Biochemist: Which surface of the target does this antibody Fv cover?

Structural biologist: The target is a HalOD1 output domain-containing protein from an unclassified Haladaptatus. The Fv covers its N-terminal loop, a helix bearing both hydrophobic and polar side chains, and the acid-rich stretch and loop beyond. All structures and binding outcomes here are computed, not measured.

Biochemist: Here are the starting sequences, numbered sequentially along each chain rather than by an antibody scheme.

Target: MCANRASAVALEALVQYDDLDLDEMGLRLYDLVDPEALDSLFCHQEESAPSVEFEVCDATVHVWQSDGEIRARVNDEHD

Starting Fv: VH: EVQLVESGGGLVQPGGSLRLSCAASGYTFSDLIYHWVRQAPGKGLEWVGMIDPKKGEIRFNPNFKDRFTISADTSKNTAYLQMNSLRAEDTAVYYCATDQKPRLPIEYWGQGTLVTVSS VL: DIQMTQSPSSLSASVGDRVTITCKSSQSLFHEYLNVDLLAWYQQKPGKAPKLLIYWGDLLQSGVPSRFSGSGSGTDFTLTISSLQPEDFATYYCQQFYSTPWTFGQGTKVEIK

Computed backbone of the complex, before any changes:
């Protein structure tokens, strides 16, 4: 079992992302993704490697499980 | 990794002044928020104030606003705590500490510098 | 200003014990838009700077052993050490970062019997 919830890990990555300010924008994590559903996808099986992506404005949030830990990254998809 | 090194502590008489420095490395200086936190001998932690160099924002614990000022010099990668009109109760270890965003916690701390206010 | 009250002020426990420390804030620390509580827990050993353990009430900092956990919401928070180890002898502080001035609890000293 993982130490942290997937929704919290994703939120931490979003808060660190410089181009977004969720509280100034009035956005909640529930406005972007179902946190209970996101949490339900991770840390159920030892060899499972789930991965989820969702978009926030001009960025992509990637959440994945690696080595029994949940990780998240926010990428800027501008060209 | 972020590294913070405080300096400028020492012995000072009541009514005196002292400037503490916090030299930062391992990250872009203006991308961090710098806090000063103090701890009197045998006591708990007390937040003194903060500066966000990117936004130009400074916040103080009201108990210190009249006597202390916080500043930063991005060209020197250094934050400062200027302490004036020092009193015996200001004797403490003063820590510099950082976070990246206001809604994230203080994560990195320096080793602290001791300020002793005594006759 | 938000007051933070920790309980107990000190405790003694044996290696392997489950240890519980509580922290109560004078007002809610829940941030509606972020959907987290703006509360952190720190460990401080003698002569050392504090070390971040947990933030947002229950999020474990990277590199912190999983025997540490946080729980609670709103005004009532708990730090739990599920199986106390000799290196956990320290003073623990809760801290709110909901509104300035940031404030800390008075600390809880954990002593190993």
């Amino acid at each position: 079992m993982c130490a942290n919830r997937a929704s919290a890990v994703a939120l931490e990555a979003l808060v660190q992302y410089d181009d977004l300010d969720l509280d100034e924008m009035g956005l909640r994590l529930y406005d972007l993704v179902d946190p209970e559903a996101l949490d339900s996808l991770f840390c159920h099986q030892e060899e499972s490697a789930p991965s989820v992506e969702f978009e926030v404005c001009d960025a992509t949030v990637h959440v994945w499980q690696s080595d029994g830990e949940i990780r998240a990254r926010v990428n800027d998809e501008h060209d | 990794e972020v590294q913070l090194v405080e300096s400028g502590g020492g012995l000072v008489q009541p009514g005196g002044s002292l400037r503490l420095s916090c030299a930062a490395s391992g990250y872009t200086f203006s991308d961090l928020i710098y806090h000063w936190v103090r701890q009197a001998p045998g006591k708990g932690l007390e937040w003194v104030g903060m500066i966000d160099p990117k936004k130009g924002e400074i916040r103080f614990n009201p108990n210190f606003k009249d006597r202390f000022t916080i500043s930063a010099d991005t060209s020197k990668n250094t934050a400062y705590l200027q302490m004036n009109s020092l009193r015996a109760e200001d004797t403490a270890v003063y820590y510099c500490a950082t976070d990246q965003k206001p809604r994230l916690p203080i994560e990195y701390w320096g080793q602290g510098t001791l300020v002793t206010v005594s006759s | 200003d938000i007051q933070m009250t920790q309980s107990p002020s000190s405790l003694s426990a044996s290696v392997g014990d489950r240890v519980t420390i509580t922290c109560k804030s004078s007002q809610s620390l829940f941030h509606e838009y972020l959907n987290v509580d703006l509360l952190a827990w720190y460990q401080q050993k003698p002569g050392k700077a504090p070390k971040l353990l947990i933030y947002w009430g229950d999020l474990l900092q990277s590199g912190v052993p999983s025997r540490f956990s946080g729980s609670g919401s709103g005004t009532d928070f708990t730090l739990t050490i599920s199986s106390l180890q000799p290196e956990d002898f320290a003073t623990y502080y809760c801290q709110q970062f909901y509104s300035t001035p940031w404030t800390f609890g008075q600390g809880t000293k954990v002593e190993i019997k």

The first mutant combines heavy-chain D99S and Q100S in CDR-H3. D99 has no steady target contact, and Q100 only grazes target Q16. Is binding better afterwards, or not?

Structural biologist: Better, the prediction says, so this becomes the parent against which we compare. S100 hydrogen-bonds to target Q16, while S99 still makes no steady contact. The short hydroxyl side chain may suit that spacing, though removing the charge of D99 could also help.

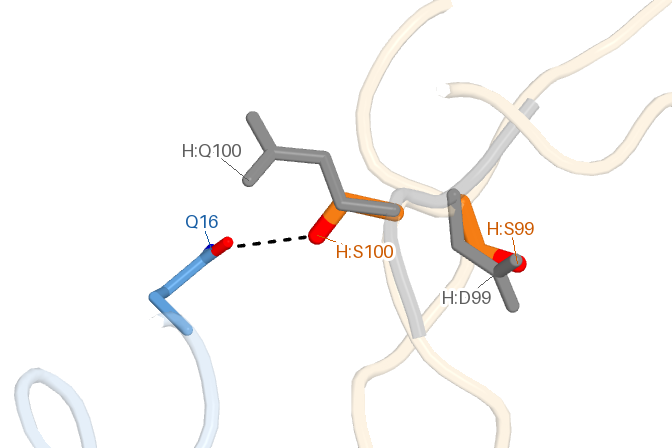
Heavy-chain Q100S and D99S are shown with target Q16, with old side chains gray, new ones orange and target residues blue. In every panel, a dashed line is a polar contact in that particular model; some don't hold up in repeat predictions, and the text doesn't count them.

Biochemist: Heavy-chain R103 forms a salt bridge with target D23, and light-chain framework Y55 rests against target E12. Would dropping R103Y with Y55Q from the panel mean missing a better binder?

Structural biologist: No, predicted binding is about the same, and the parent stays. Y103 hydrogen-bonds to and lies against D23, perhaps compensating for the salt bridge, while Q55 hardly reaches E12. Light-chain H31 loses its hydrogen bond to D23, and light-chain E32 its salt bridge with target R28.

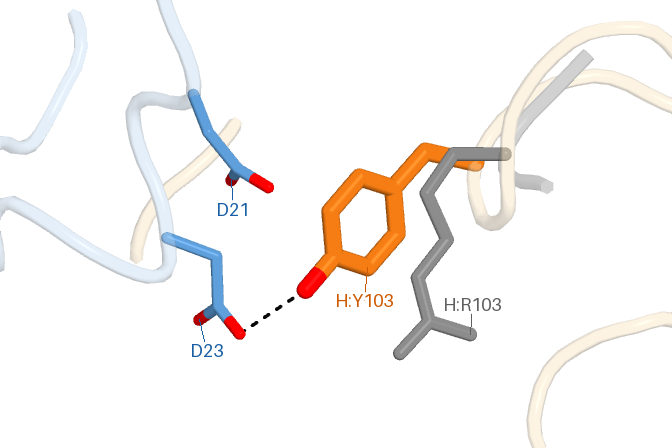
Heavy-chain R103Y is shown with target D21 and D23.

Biochemist: Heavy-chain L104 sits against target V15 and Q16, and light-chain Y33, in CDR-L1, against target D23 and G26. Does L104N with Y33S leave binding intact?

Structural biologist: Yes, and it is predicted to improve it, making this the parent. N104 hydrogen-bonds to target E12, as light-chain Y55 now does. S33 contacts target R28 and forms a backbone-to-backbone hydrogen bond with target L29, suggesting that a smaller residue lets the loop settle closer. Heavy-chain K55 gains a salt bridge with target E24, and light-chain N35 meets target P35, although light-chain H31 and E32 lose their hold on D23 and R28. Neither substitution can take sole credit.

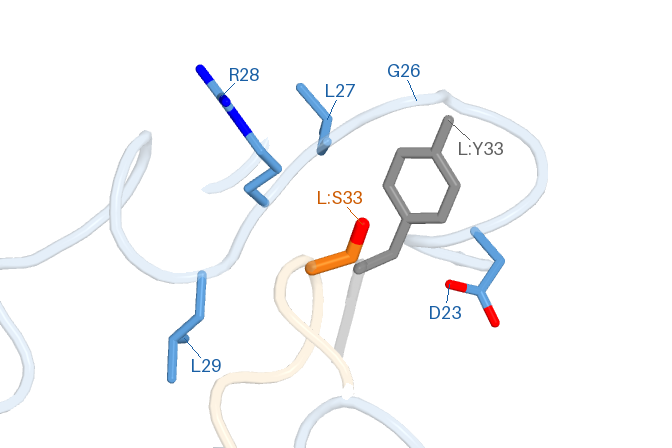
Light-chain Y33S is shown with target D23, G26, L27, R28 and L29.

Biochemist: Heavy-chain K101 lies along target V15 and Q16 and pairs with target D18, while heavy-chain N104 bonds to E12. True or false: the K101N, N104T mutant binds less tightly than the parent.

Structural biologist: True, as modelled. Both new residues merely brush the helix, and the salt bridge from heavy-chain K55 to target E24 goes too. Asparagine lacks lysine's reach and charge, and threonine may be too short for E12.

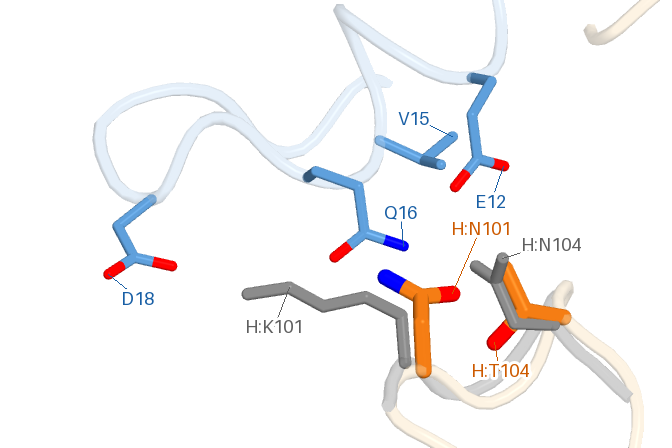
Heavy-chain K101N and N104T are shown with target E12, V15, Q16 and D18.

Biochemist: Evaluate heavy-chain R103Y with light-chain V36I against the parent. R103 pairs with target D23, and V36 touches target L11.

Structural biologist: It probably underperforms by a wide margin. Y103 touches D23 without a polar bond, I36 still meets L11, and heavy-chain K55 loses target E24. Isoleucine might crowd the site, but R103Y was tolerated only with another parent and partner substitution, so either could be responsible.

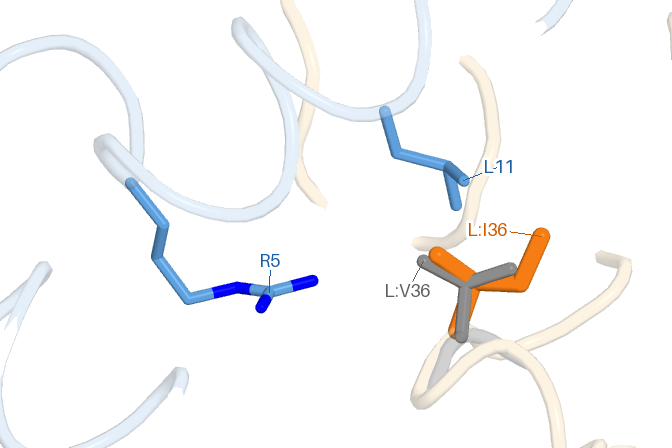
Light-chain V36I is shown with target R5 and L11.

Biochemist: Predict the effect of heavy-chain K55R with light-chain D58L on complex formation. K55, in CDR-H2, pairs with target E24, and D58, in CDR-L2, with target R5.

Structural biologist: It is predicted to be strongly disfavoured, and no reliable pose emerges. Arginine keeps the positive charge, whereas leucine cannot pair with R5, so I suspect D58L more, without any contacts to confirm it.

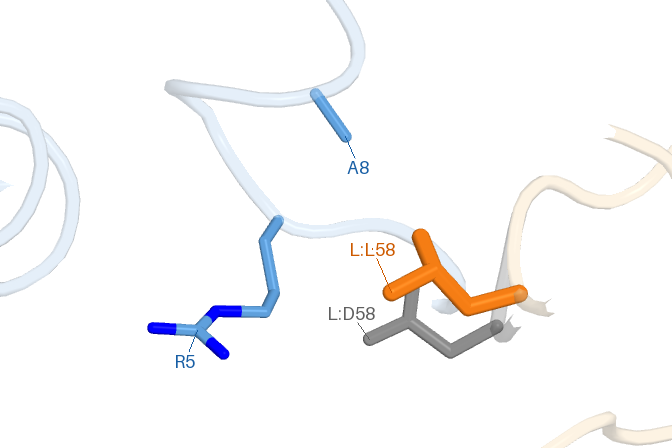
Light-chain D58L is shown with target R5 and A8.

Biochemist: Light-chain S33 contacts target R28 and the backbone of L29, and light-chain V36 touches L11. Is binding better after S33P with V36T, or not?

Structural biologist: Not better. It is predicted to be far worse. Yet the L29 backbone bond and L11 contact survive, and light-chain H31 and E32 regain their bonds to D23 and R28. Light-chain N35 loses target P35, but the contacts hardly explain such a drop. Proline may strain the loop, or threonine may be too polar beside L11.

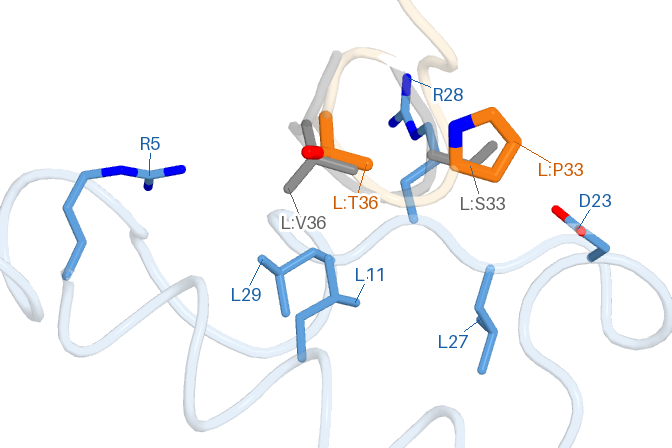
Light-chain S33P and V36T are shown with target R5, L11, D23, L27, R28 and L29.

Biochemist: I'm tempted to skip light-chain S33Y with W56Y. S33 lies by target R28 and L29, and W56, in CDR-L2, spans target L11, E12 and V15. Would I miss a better binder?

Structural biologist: No, predicted binding falls sharply, with no dependable model of the complex. Restoring tyrosine at 33 may undo the loop's close approach, and a single ring at 56 probably covers less of the helix than tryptophan.

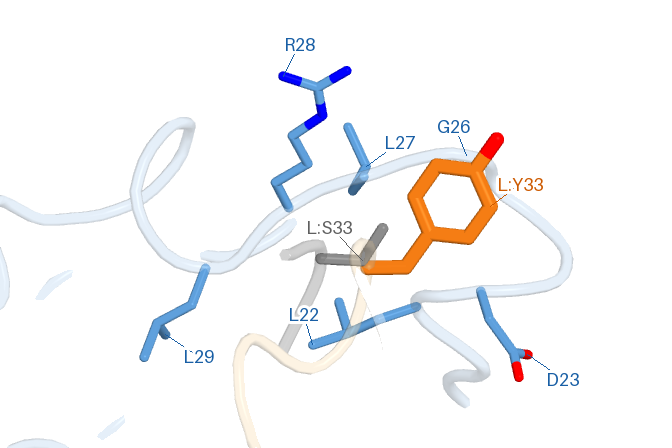
Light-chain S33Y is shown with target L22, D23, G26, L27, R28 and L29.

Biochemist: Heavy-chain K101 contacts target V15, Q16 and D18, and light-chain L59 rests on target N4 and A8. Does K101V with L59T leave binding intact?

Structural biologist: No, it is predicted to impair binding severely, and the Fv cannot be placed with confidence. Valine cannot form the D18 salt bridge, and threonine makes position 59 smaller and more polar. Either could contribute.

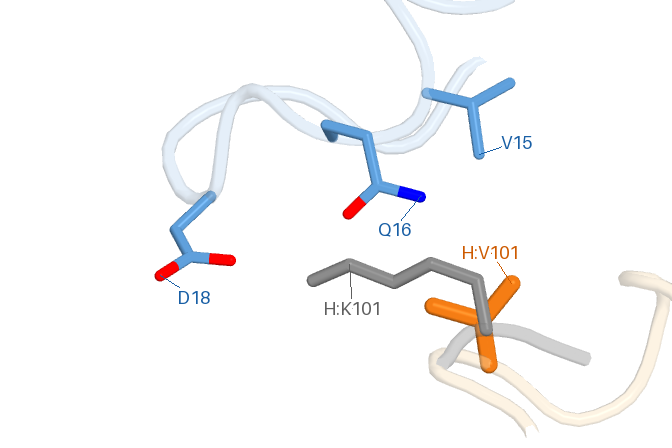
Heavy-chain K101V, laid onto the parent's pose, is shown with target V15, Q16 and D18.

Biochemist: Light-chain W56 covers target L11, E12 and V15, and light-chain L60 makes a backbone hydrogen bond with target N4. True or false: the W56V, L60T mutant binds less tightly than the parent.

Structural biologist: True, much less tightly in the prediction, with no convincing pose. A backbone bond need not depend on the side chain, so losing tryptophan's broad surface seems the likelier cause.

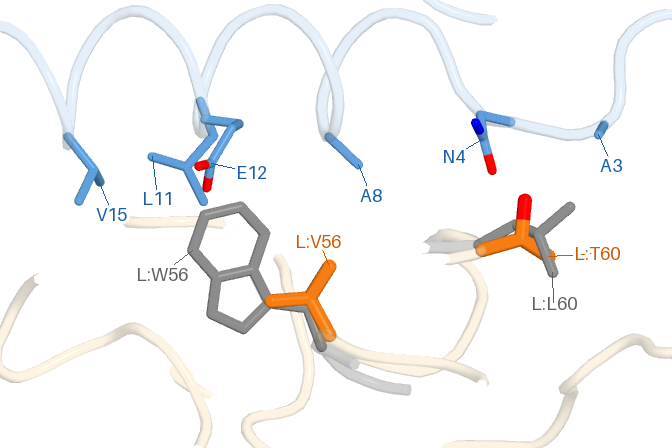
Light-chain W56V and L60T, laid onto the parent's pose, are shown with target A3, N4, A8, L11, E12 and V15.

Biochemist: How does light-chain H31N with L59V compare with the parent? H31 only skims target D23, and L59 rests on target N4 and A8.

Structural biologist: It probably outperforms the parent, and replaces it. N31 hydrogen-bonds to D23. Light-chain S33 now does so too, trading its R28 contact for target L22, and heavy-chain N104 adds a bond to target Q16. V59 only brushes N4, R5 and A8, while light-chain N35 loses target P35 and light-chain D58 packs less against R5. The extra hydrogen bonds plausibly outweigh the lost packing, though the two substitutions cannot be separated.

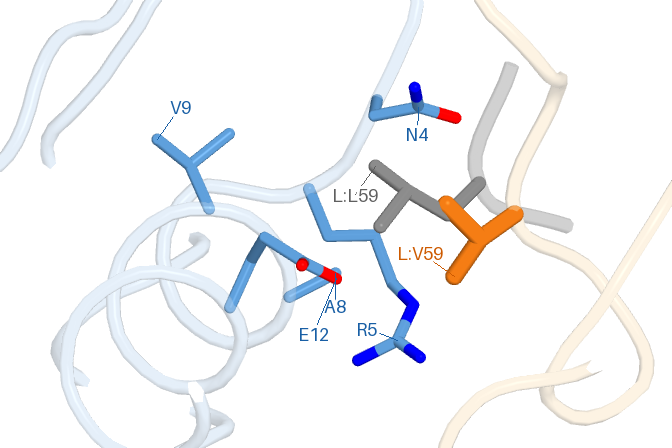
Light-chain L59V is shown with target N4, R5, A8, V9 and E12.

Biochemist: Heavy-chain K54 hardly touches target D18, and light-chain D58 keeps its salt bridge with target R5. What do K54T and D58S do to complex formation?

Structural biologist: They are predicted to disfavour it. T54 has no steady contact, S58 just grazes target N4, and light-chain N35 loses its contact with target L29. The missing R5 salt bridge is the simplest explanation, though K54 may also attract this acidic target from a distance.

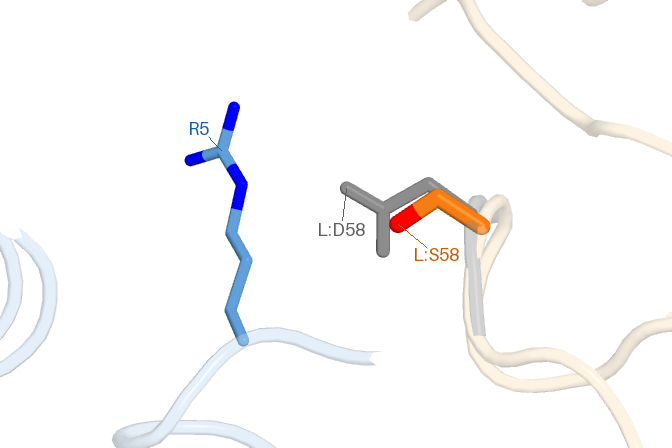
Light-chain D58S is shown with target R5.

Biochemist: Light-chain S33 now nestles against target L22 and D23, bonding to D23 and the backbones of L27 and L29. Light-chain D58 pairs with R5. Is binding better after S33K with D58N, or not?

Structural biologist: Not at all. It is computed to be far worse, without a trustworthy pose. Lysine might seem suited to D23, but is probably too long for serine's niche. Asparagine keeps aspartate's shape while giving up the charge that complements R5.

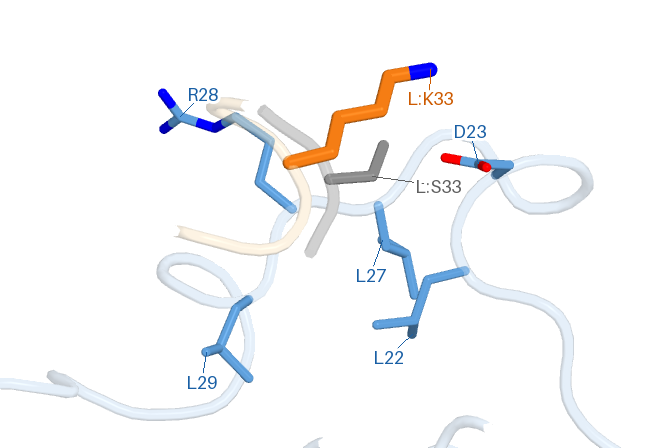
Light-chain S33K is shown with target L22, D23, L27, R28 and L29.

Biochemist: Suppose I drop heavy-chain K54H with light-chain D58W, which alters the faint contact with target D18 and the partner of target R5. Am I missing a better binder?

Structural biologist: No, expected binding declines steeply. H54 makes no steady contact. W58 lies against R5 and A8, and light-chain L34 and V59 gain packing on target V15 and A8, respectively. But the R5 salt bridge goes, as do light-chain Y55's bond to E12 and light-chain N35's contact with L29. Added packing apparently cannot make up for those losses.

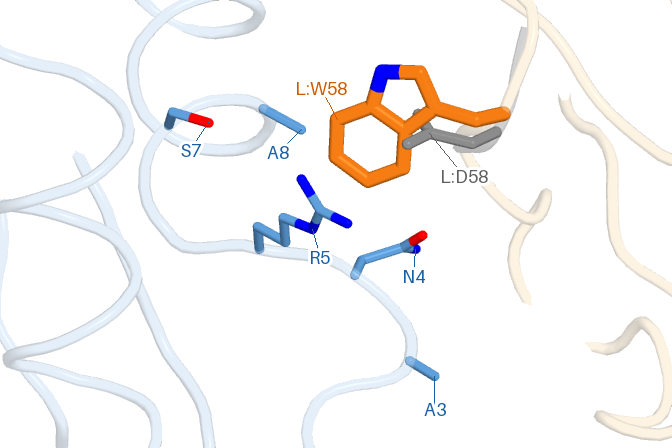
Light-chain D58W is shown with target A3, N4, R5, S7 and A8.

Biochemist: Does heavy-chain K101Y with light-chain S33Q leave binding intact? K101 reaches along target V15 and Q16 to D18, and S33 bonds to target D23 and the nearby backbone.

Structural biologist: No, predicted binding is badly impaired, and the pose is uncertain. Tyrosine gives up the charge pairing with D18, and glutamine, though polar, probably needs more room than serine.

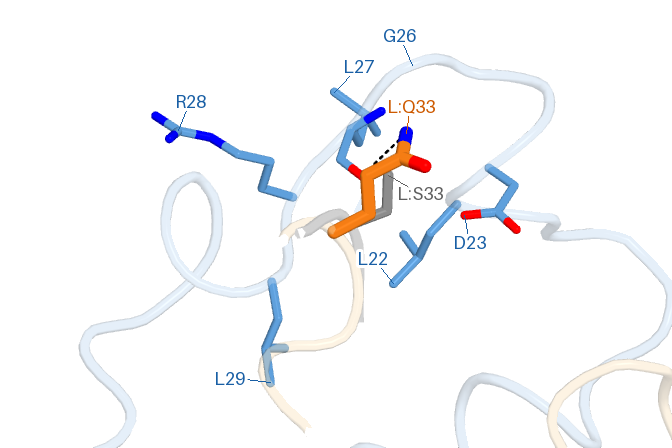
Light-chain S33Q is shown with target L22, D23, G26, L27, R28 and L29.

Biochemist: Light-chain N35 touches target L29, and light-chain Y55 hydrogen-bonds to target E12. True or false: the N35G, Y55F mutant binds less tightly than the parent.

Structural biologist: True, according to the model. F55 still touches E12 but has no hydroxyl to bond with, and heavy-chain N104 loses its E12 bond too. G35 only grazes target Y30, while light-chain L34 gains target V15. Depriving E12 of both partners may be costly, and glycine may also loosen the loop.

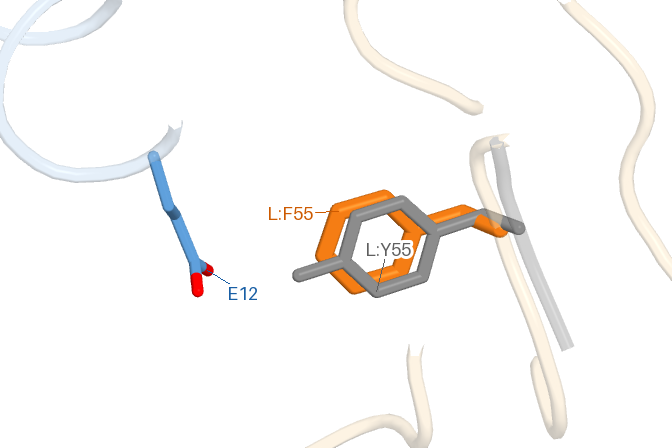
Light-chain Y55F is shown with target E12.

Biochemist: Evaluate light-chain V36M with W56F against the parent. Both original residues touch target L11, and W56 also covers E12 and V15.

Structural biologist: It probably underperforms greatly, and yields no credible pose. Both replacements are hydrophobic, so shape may be the issue, with methionine longer than valine and phenylalanine smaller than tryptophan.

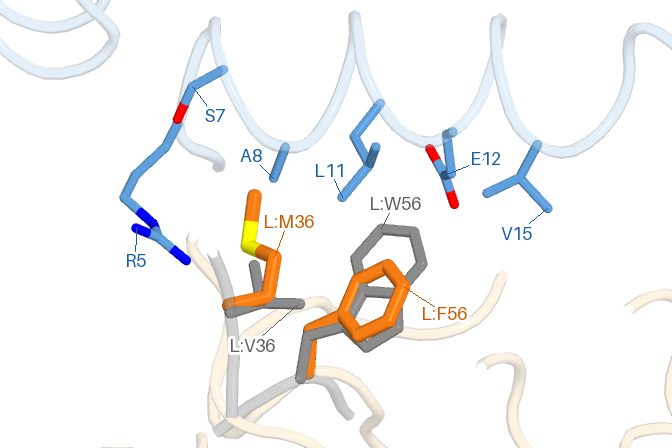
Light-chain V36M and W56F are shown with target R5, S7, A8, L11, E12 and V15.

Biochemist: Which design comes out best overall?

Structural biologist: The one carrying heavy-chain D99S, Q100S and L104N with light-chain H31N, Y33S and L59V. It is predicted to bind far better than the starting Fv, with moderate confidence in the modelled interface.

Its sequence is: VH: EVQLVESGGGLVQPGGSLRLSCAASGYTFSDLIYHWVRQAPGKGLEWVGMIDPKKGEIRFNPNFKDRFTISADTSKNTAYLQMNSLRAEDTAVYYCATSSKPRNPIEYWGQGTLVTVSS VL: DIQMTQSPSSLSASVGDRVTITCKSSQSLFNESLNVDLLAWYQQKPGKAPKLLIYWGDVLQSGVPSRFSGSGSGTDFTLTISSLQPEDFATYYCQQFYSTPWTFGQGTKVEIK

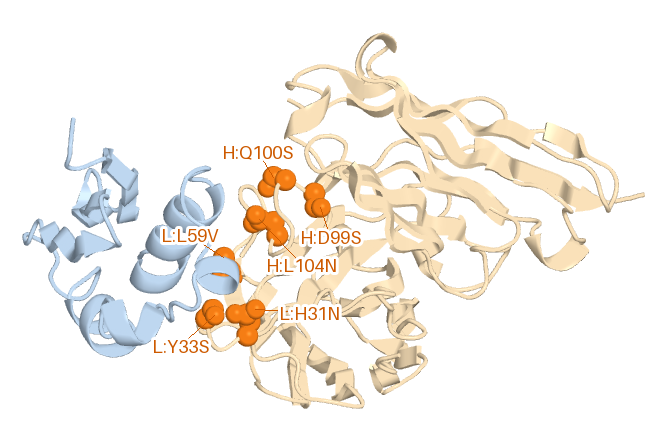
The whole final complex is shown with the target pale blue, the binder pale orange and side chains that differ from the start as orange spheres.

Biochemist: So what does this target want from a binder?

Structural biologist: The predictions favor a hydrophobic centre surrounded by well-matched polar groups. Light-chain W56, V36 and L34 cover target L11, with the tryptophan extending to V15. Salt bridges join light-chain D58 to target R5, and heavy-chain K101, R103 and K55 to target D18, D23 and E24, respectively, although tyrosine at 103 is tolerated in one setting.

They also favor compact hydrogen-bonding side chains: heavy-chain S100 at target Q16, heavy-chain N104 at E12 and Q16, and light-chain N31 and S33 at D23. The hydroxyl of light-chain Y55 gives E12 a second partner.

They argue against shrinking light-chain W56, replacing light-chain V36, putting bulk or proline at light-chain 33, and removing the charge of light-chain D58 or heavy-chain K101. Since every mutant carries two substitutions, these are inferences from recurring patterns, and whether any design really binds remains unknown.